Student: What are we starting from, and how does it sit?

The target is a zinc finger/thioredoxin putative domain-containing protein from Gammaproteobacteria, possibly just one domain: MSNKRVMRWIGAGKSIATDPSVKVLCPVCQKVYLKVRDIPNENNPSEVERQMLCDKCGAFNVLRLTR

The binder is a nanobody, numbered sequentially rather than by an antibody scheme: QVQLVESGGGLVQAGGSLRLSCAASGRTSDFNMMGWFRQAPGKERDIVAAINLSDGSTYYADSVKGRFTISRDNAKNTVYLQMNSLKPEDTAVYYCNAFRLFGYSGELLDSWGQGTQVTVSS

Computed backbone of the complex, before any changes:
């Protein structure tokens, strides 16, 4: 994976972990903002899976947060 | 829980060098990446450099490429940031963090340590 793409994903994850409403361009295609969705963990209700998806190119990553 | 402790900051003249250290302890199996971030007054915390702990691959922000080197000591769960040719714009509090990248899940620590201050005078 390219240096710029990895650095963009790290930056996106950090920004979105803090504020899920922040507008962050897709680290892969850089054409649309990532869509963010929180999914509670049914087996551990204190955990939330924060999904980051680009609906243009299909790029995807997740954060595991404890809240 | 993962604890991260930064050290090695200080005051240095432009053109100088510093070496930062970040020691990780606790549940270290939850992450596959470590990285350095920095925050100057009035600015957001930005990624500076990262290293993949499995294969040793390194990644850098354009502003530090060629001047900074991230490295690791897996036996000590420690990463280092060698900072050469320092400029006044490198002045910031430097933080390390650990996270998981790729696959079907990623994890980013939602807590930060105190960081280590780097001040570069002209």
């Amino acid at each position: 994976m390219s240096n710029k793409r990895v650095m963009r994903w790290i930056g996106a994850g950090k920004s979105i972990a803090t504020d899920p409403s922040v507008k962050v361009l897709c680290p892969v295609c850089q054409k649309v903002y990532l869509k963010v969705r929180d999914i509670p963990n049914e087996n551990n209700p204190s955990e939330v899976e924060r999904q980051m998806l680009c609906d243009k190119c299909g790029a995807f990553n997740v954060l595991r947060l404890t809240r | 829980q993962v604890q991260l402790v930064e050290s090695g900051g200080g005051l240095v003249q432009a053109g100088g060098s510093l070496r930062l250290s970040c020691a990780a302890s606790g549940r270290t199996s939850d992450f596959n990446m470590m990285g350095w971030f920095r925050q100057a007054p009035g600015k957001e915390r930005d990624i500076v450099a990262a290293i993949n702990l499995s294969d040793g691959s390194t990644y850098y922000a354009d502003s530090v490429k060629g001047r900074f080197t991230i490295s690791r000591d897996n036996a000590k769960n420690t990463v280092y940031l060698q900072m050469n040719s320092l400029k006044p714009e490198d002045t910031a509090v430097y933080y390390c963090n650990a996270f998981r990248l790729f696959g079907y899940s990623g994890e980013l620590l939602d807590s930060w340590g105190q960081g280590t201050q780097v001040t570069v005078s002209s």

Tutor: All structures and binding effects here are computed, not measured, and may be mistaken. The binder's F37, I47, Y59, F99, L101 and W112 cover a target helix, around V6, M7, I10 and K14. In CDR3, G106 pairs backbones with the target strand at V62 and R64, while E107 and D110 form salt bridges with target R64 and R67. This design is our first incumbent, the one to beat.

Student: What does F102L/D110V do in CDR3?

Tutor: Predicted affinity is about the same, so the incumbent stays. Packing on target M1 and the R67 salt bridge disappear, but new backbone hydrogen bonds to target F60 and V62 may compensate.

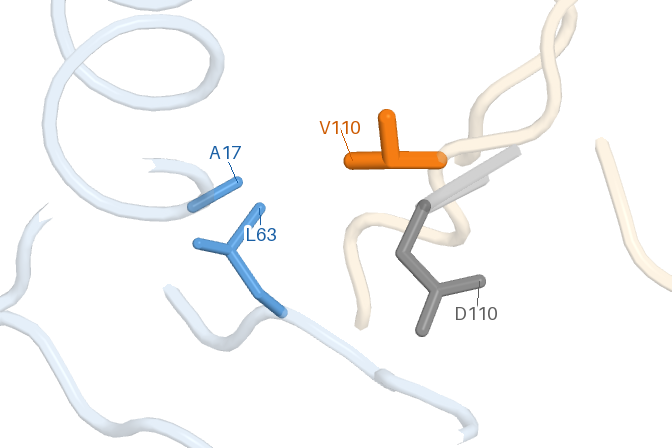
D110V near target A17 and L63, with the old side chain gray, the new one orange and target residues blue. Here and below, any dashes link polar atoms that lie close in one sampled model; the text goes by what most predictions agree on, which may be fewer bonds.

Student: And Y59W/G106L?

Tutor: It is expected to be a weaker binder, with no reliable placement. CDR2's Y59 rests on target N3, V6 and M7, and G106 lies against the strand. Either spot may lack room for more bulk.

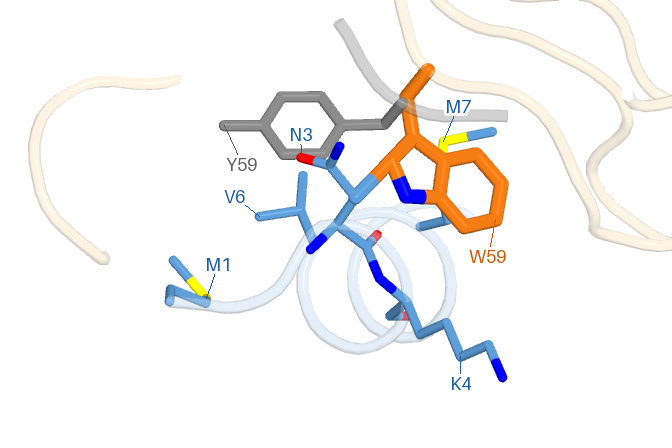
Y59W beside target N3, V6 and M7.

Student: What about L101P/S105K in CDR3?

Tutor: That is a predicted loss, and the pose is uncertain. L101 packs on target V6, whereas S105 only grazes N61. Proline restricts the backbone and might distort the loop.

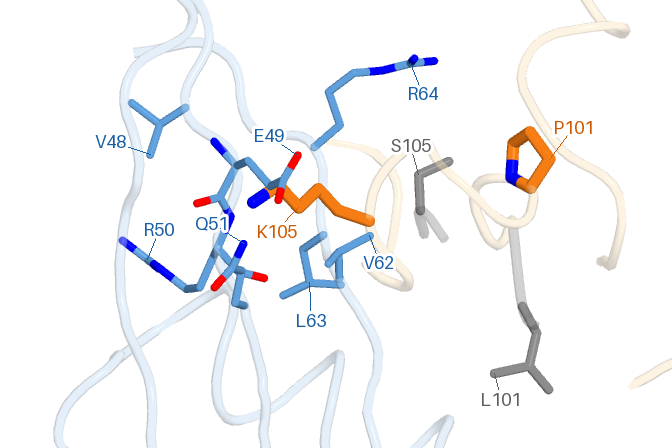
L101P/S105K overlaid on the earlier pose, near target V62, L63 and R64.

Student: How does T58R/F99L/F102I/S105L fare?

Tutor: The modelled interaction gets weaker, without a dependable pose. CDR2's T58 and CDR3's S105 contribute little contact, but the phenylalanines cover target I10 and M1. Losing their rings may matter.

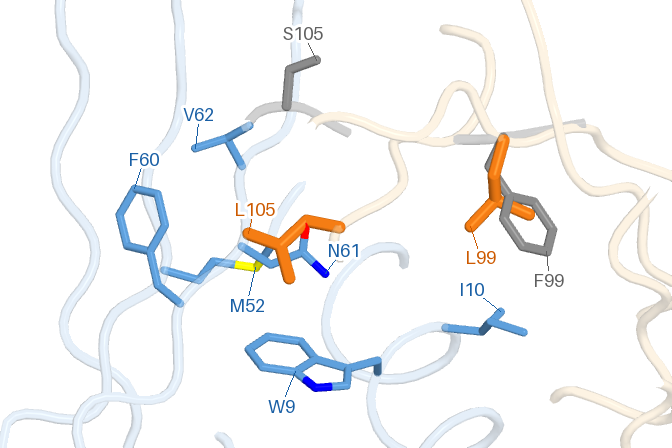
S105L and F99L on the earlier pose, near target W9, I10 and N61.

Student: What happens with Y104M/S105D in CDR3?

Tutor: Predicted affinity is higher, making this the incumbent. Y104 only brushes the strand, whereas M104 packs on target W9, G13 and L63 and pairs backbones with V62 and R64. Flexible methionine plausibly fits better between helix and strand, though D105, lightly touching R64, could contribute. Binder L101 also gains a backbone bond to N61, and F102 reaches W9.

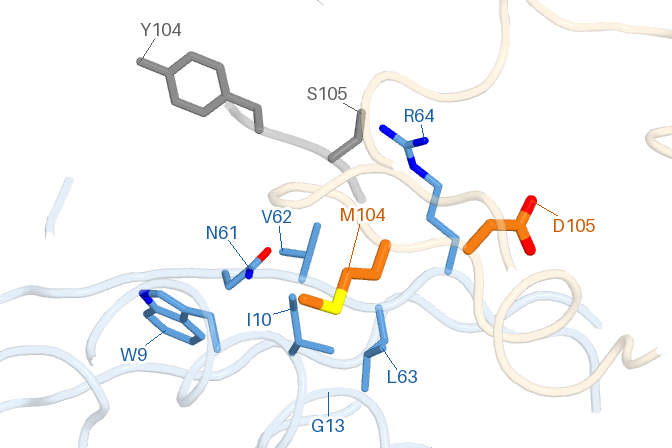
Y104M/S105D among target W9, G13, L63 and R64.

Student: From there, Y59E/L101F/G103Y/E107K?

Tutor: A large predicted loss, with no trustworthy pose. Y59's packing is at stake, as are the bonds from L101 and G103 to target N61 and from E107 to T66. Glutamate probably suits the greasy V6 and M7 poorly, but any of these mutations could be responsible.

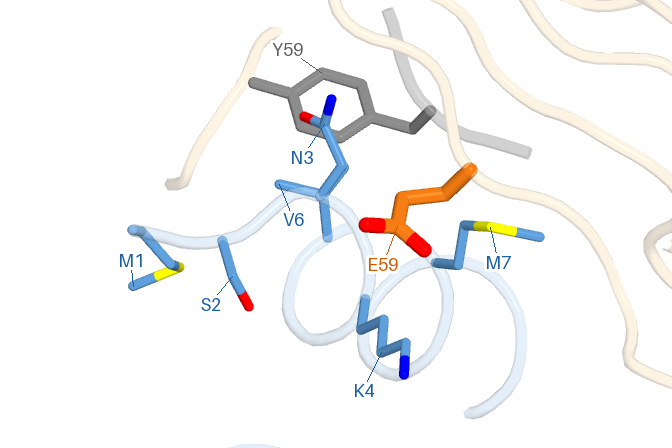
Y59E beside target N3, V6 and M7.

Student: And L101N/E107T?

Tutor: Expect a weaker binder, whose placement is unclear. Polar asparagine is probably a poor substitute for leucine against target M1 and V6, and shorter threonine may not reach T66.

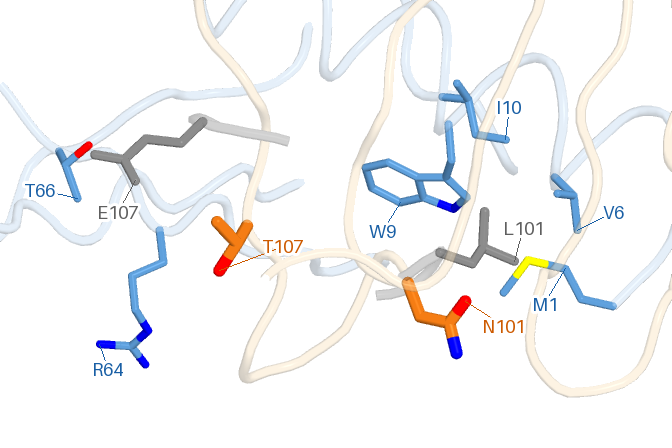
L101N/E107T with target M1, V6 and T66.

Student: What does L101A/G103D give?

Tutor: Predicted affinity is far lower, and no pose is convincing. Both original residues bond to target N61 through their backbones. Alanine would leave V6 less covered, while aspartate might constrain the loop.

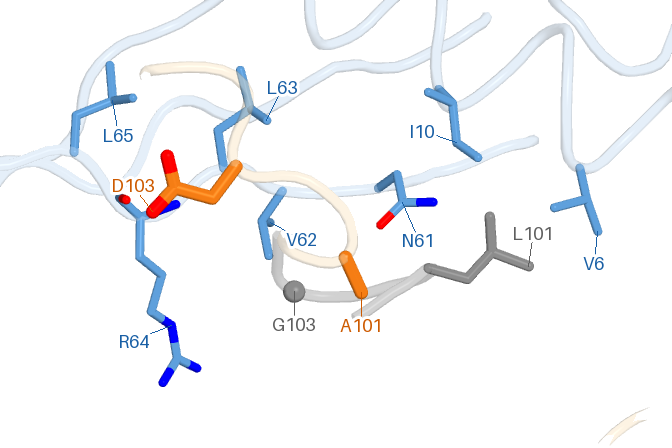
L101A/G103D near target V6, N61 and R64.

Student: How about T58S/L101I?

Tutor: The modelled interaction weakens. Position 58 still just grazes target N3, but I101 loses leucine's packing on M1 and V6 and its bond to N61. Binder M104 also loses its V62 bond and L63 packing, so branching near the backbone may displace the loop.

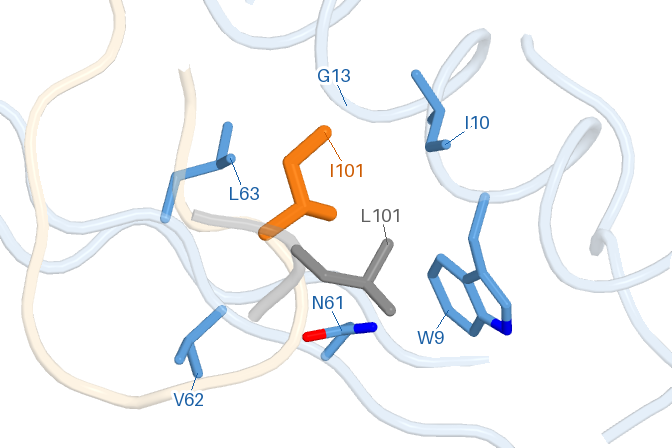
L101I near target W9, I10 and N61.

Student: And T58V/G103A?

Tutor: This is a predicted loss. V58 still skims target N3 and A103 keeps the backbone bond to N61, so the contacts offer no explanation.

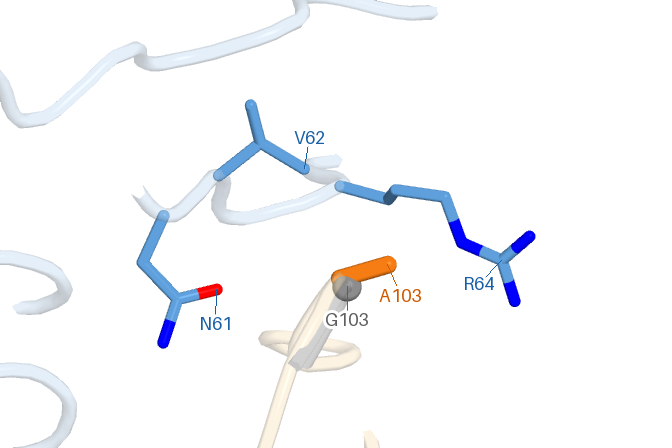
G103A beside target N61, V62 and R64.

Student: What comes of G103E/E107S?

Tutor: It is expected to be a stronger binder and becomes the incumbent. E103 keeps the bond to target N61 and adds a salt bridge with R64, while S107 gives up the T66 bond. Glutamate's charge and reach may explain the gain, though neither mutation is tested alone.

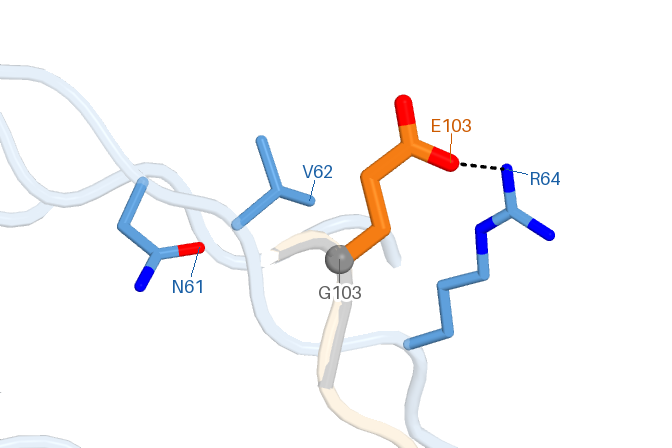
G103E with target N61, V62 and R64.

Student: What about T58P/Y59F in CDR2?

Tutor: Predicted affinity is lower. F59 covers target N3, V6 and M7 as tyrosine does, and P58 still grazes N3. The contacts don't explain it, though proline might strain the backbone.

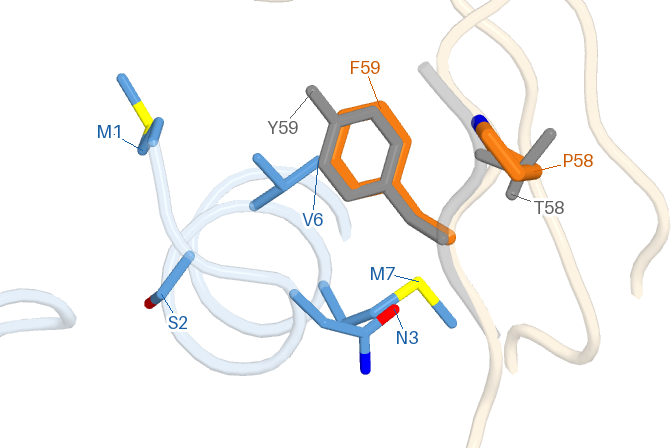
Y59F and T58P beside target N3, V6 and M7.

Student: And Y59M/L108S?

Tutor: The modelled interaction gets much weaker, and the pose becomes doubtful. Methionine removes the flat ring lying on target V6 and M7, and serine removes a CDR3 leucine that brushes K14. Both could cost hydrophobic coverage.

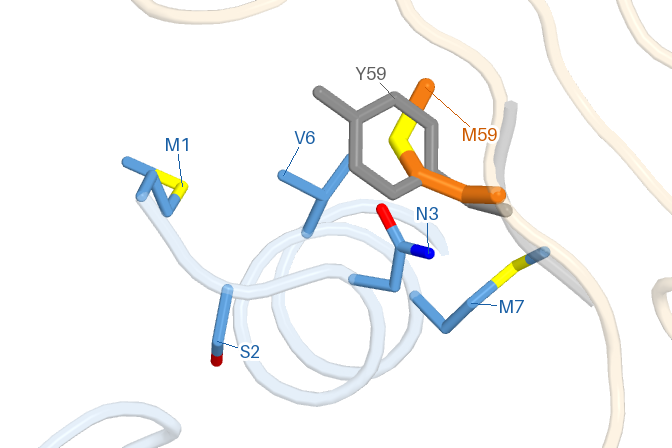
Y59M near target N3, V6 and M7.

Student: How does F102W/L108Y do?

Tutor: It is predicted to bind more weakly. W102 keeps phenylalanine's contacts with target M1, W9 and N61, and Y108 adds packing on I10, G13 and K14. More contact need not mean a better fit, and the cause is unclear.

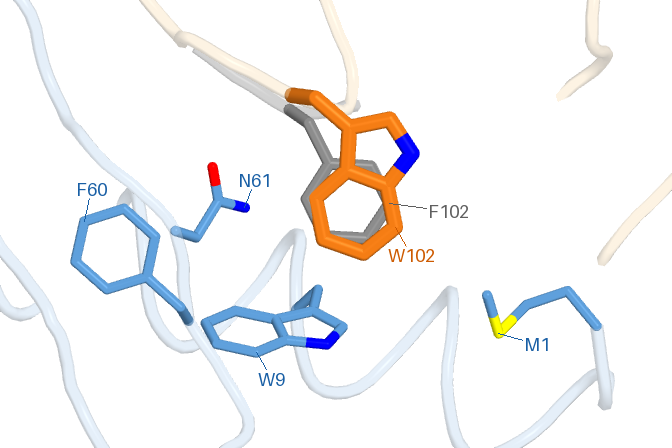
F102W among target M1, W9 and N61.

Student: What of N52D/S54D/S57K/Y59F in CDR2?

Tutor: A large predicted gain gives us a new incumbent. Neither aspartate steadily contacts the target, K57 just reaches M1, and F59 keeps tyrosine's partners. Binder L108 now packs on K14, while L101 leaves M1. These small shifts hardly explain the gain. Loop shape or overall charge might, and no single mutation can take credit.

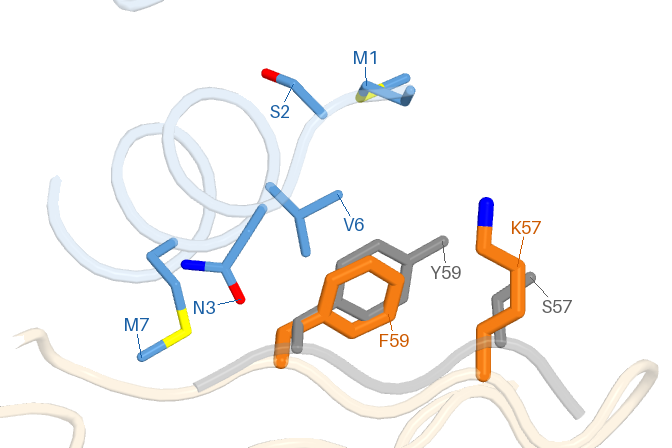
Y59F and S57K near target M1, N3, V6 and M7.

Student: And F102I/L108F?

Tutor: Predicted affinity drops sharply. F108 keeps leucine's contacts with target G13 and K14, but I102 loses M1 and W9 and only skims N61. The missing ring is the likelier cause.

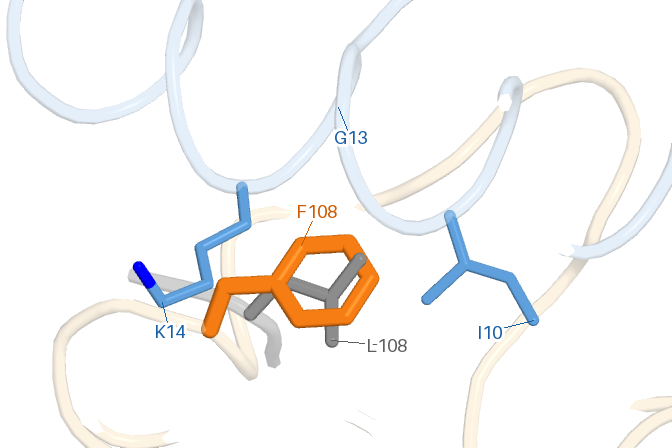
L108F against target I10, G13 and K14.

Student: What does F99M/M104W do?

Tutor: It is expected to be a much weaker binder, with no credible pose. F99 covers target I10, and M104 fits against G13 and L63. Rigid tryptophan may crowd that space and upset the strand pairing, though losing F99's ring could also matter.

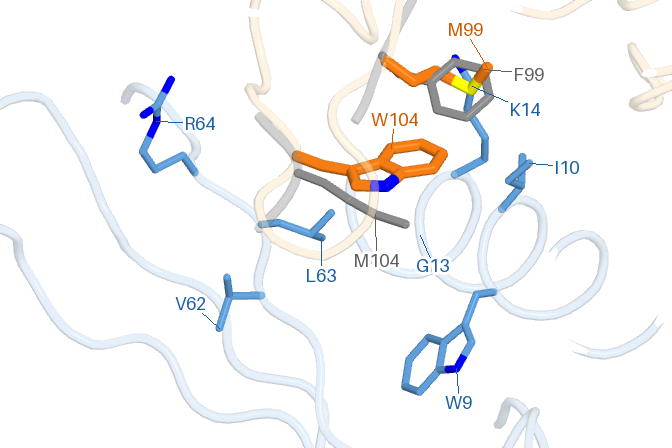
M104W and F99M near target I10, G13 and L63.

Student: And T58D/F99Y/G106K/L109S?

Tutor: The predicted loss is large, and the placement unresolved. Beyond altering the peripheral T58, this puts a hydroxyl near target I10, a positive charge where G106 bonds to R64, and a polar group where L109 covers A17. Each could plausibly hurt.

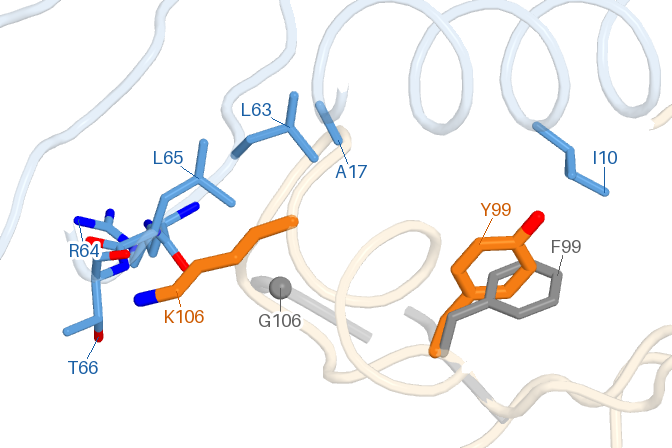
F99Y and G106K on the earlier pose, near target I10, A17 and R64.

Student: Which design is best overall?

Tutor: The one carrying N52D/S54D/S57K/Y59F/G103E/Y104M/S105D/E107S. Its predicted affinity is far higher than at the start, and its modelled interface is confident.

Its sequence is: QVQLVESGGGLVQAGGSLRLSCAASGRTSDFNMMGWFRQAPGKERDIVAAIDLDDGKTFYADSVKGRFTISRDNAKNTVYLQMNSLKPEDTAVYYCNAFRLFEMDGSLLDSWGQGTQVTVSS

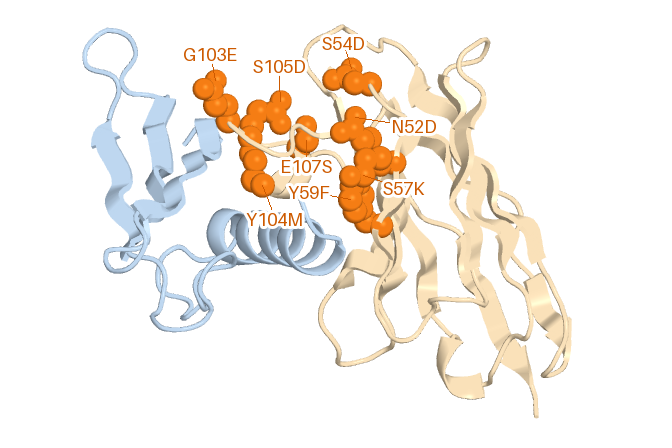
The final complex, with the target pale blue, the binder pale orange and mutated side chains as orange spheres.

Student: So what does this target want from a binder?

Tutor: The predictions favor hydrophobic cover for its helix and backbone pairing with its strand. On the helix side, that means binder F37, I47 and F99 around target I10, phenylalanine or tyrosine at 59 on V6 and M7, leucine at 101 on V6, and phenylalanine at 102 on M1 and W9. Leucines at 108 and 109 cover G13, K14 and A17, while framework E44 and D62 meet the target's K14 and K4.

Along the strand, they favor flexible methionine at 104 and glycine at 106, bonding through their backbones to target V62 and R64. Glutamate at 103 bonds to N61 and packs on V62, though its R64 salt bridge does not persist in the final model. The CDR2 mutations are favored as a set.

Avoid polar replacements for the hydrophobic contacts, extra bulk at 59, 104 or 106, and departures from leucine at 101. Since every trial combines mutations, these preferences remain inferences.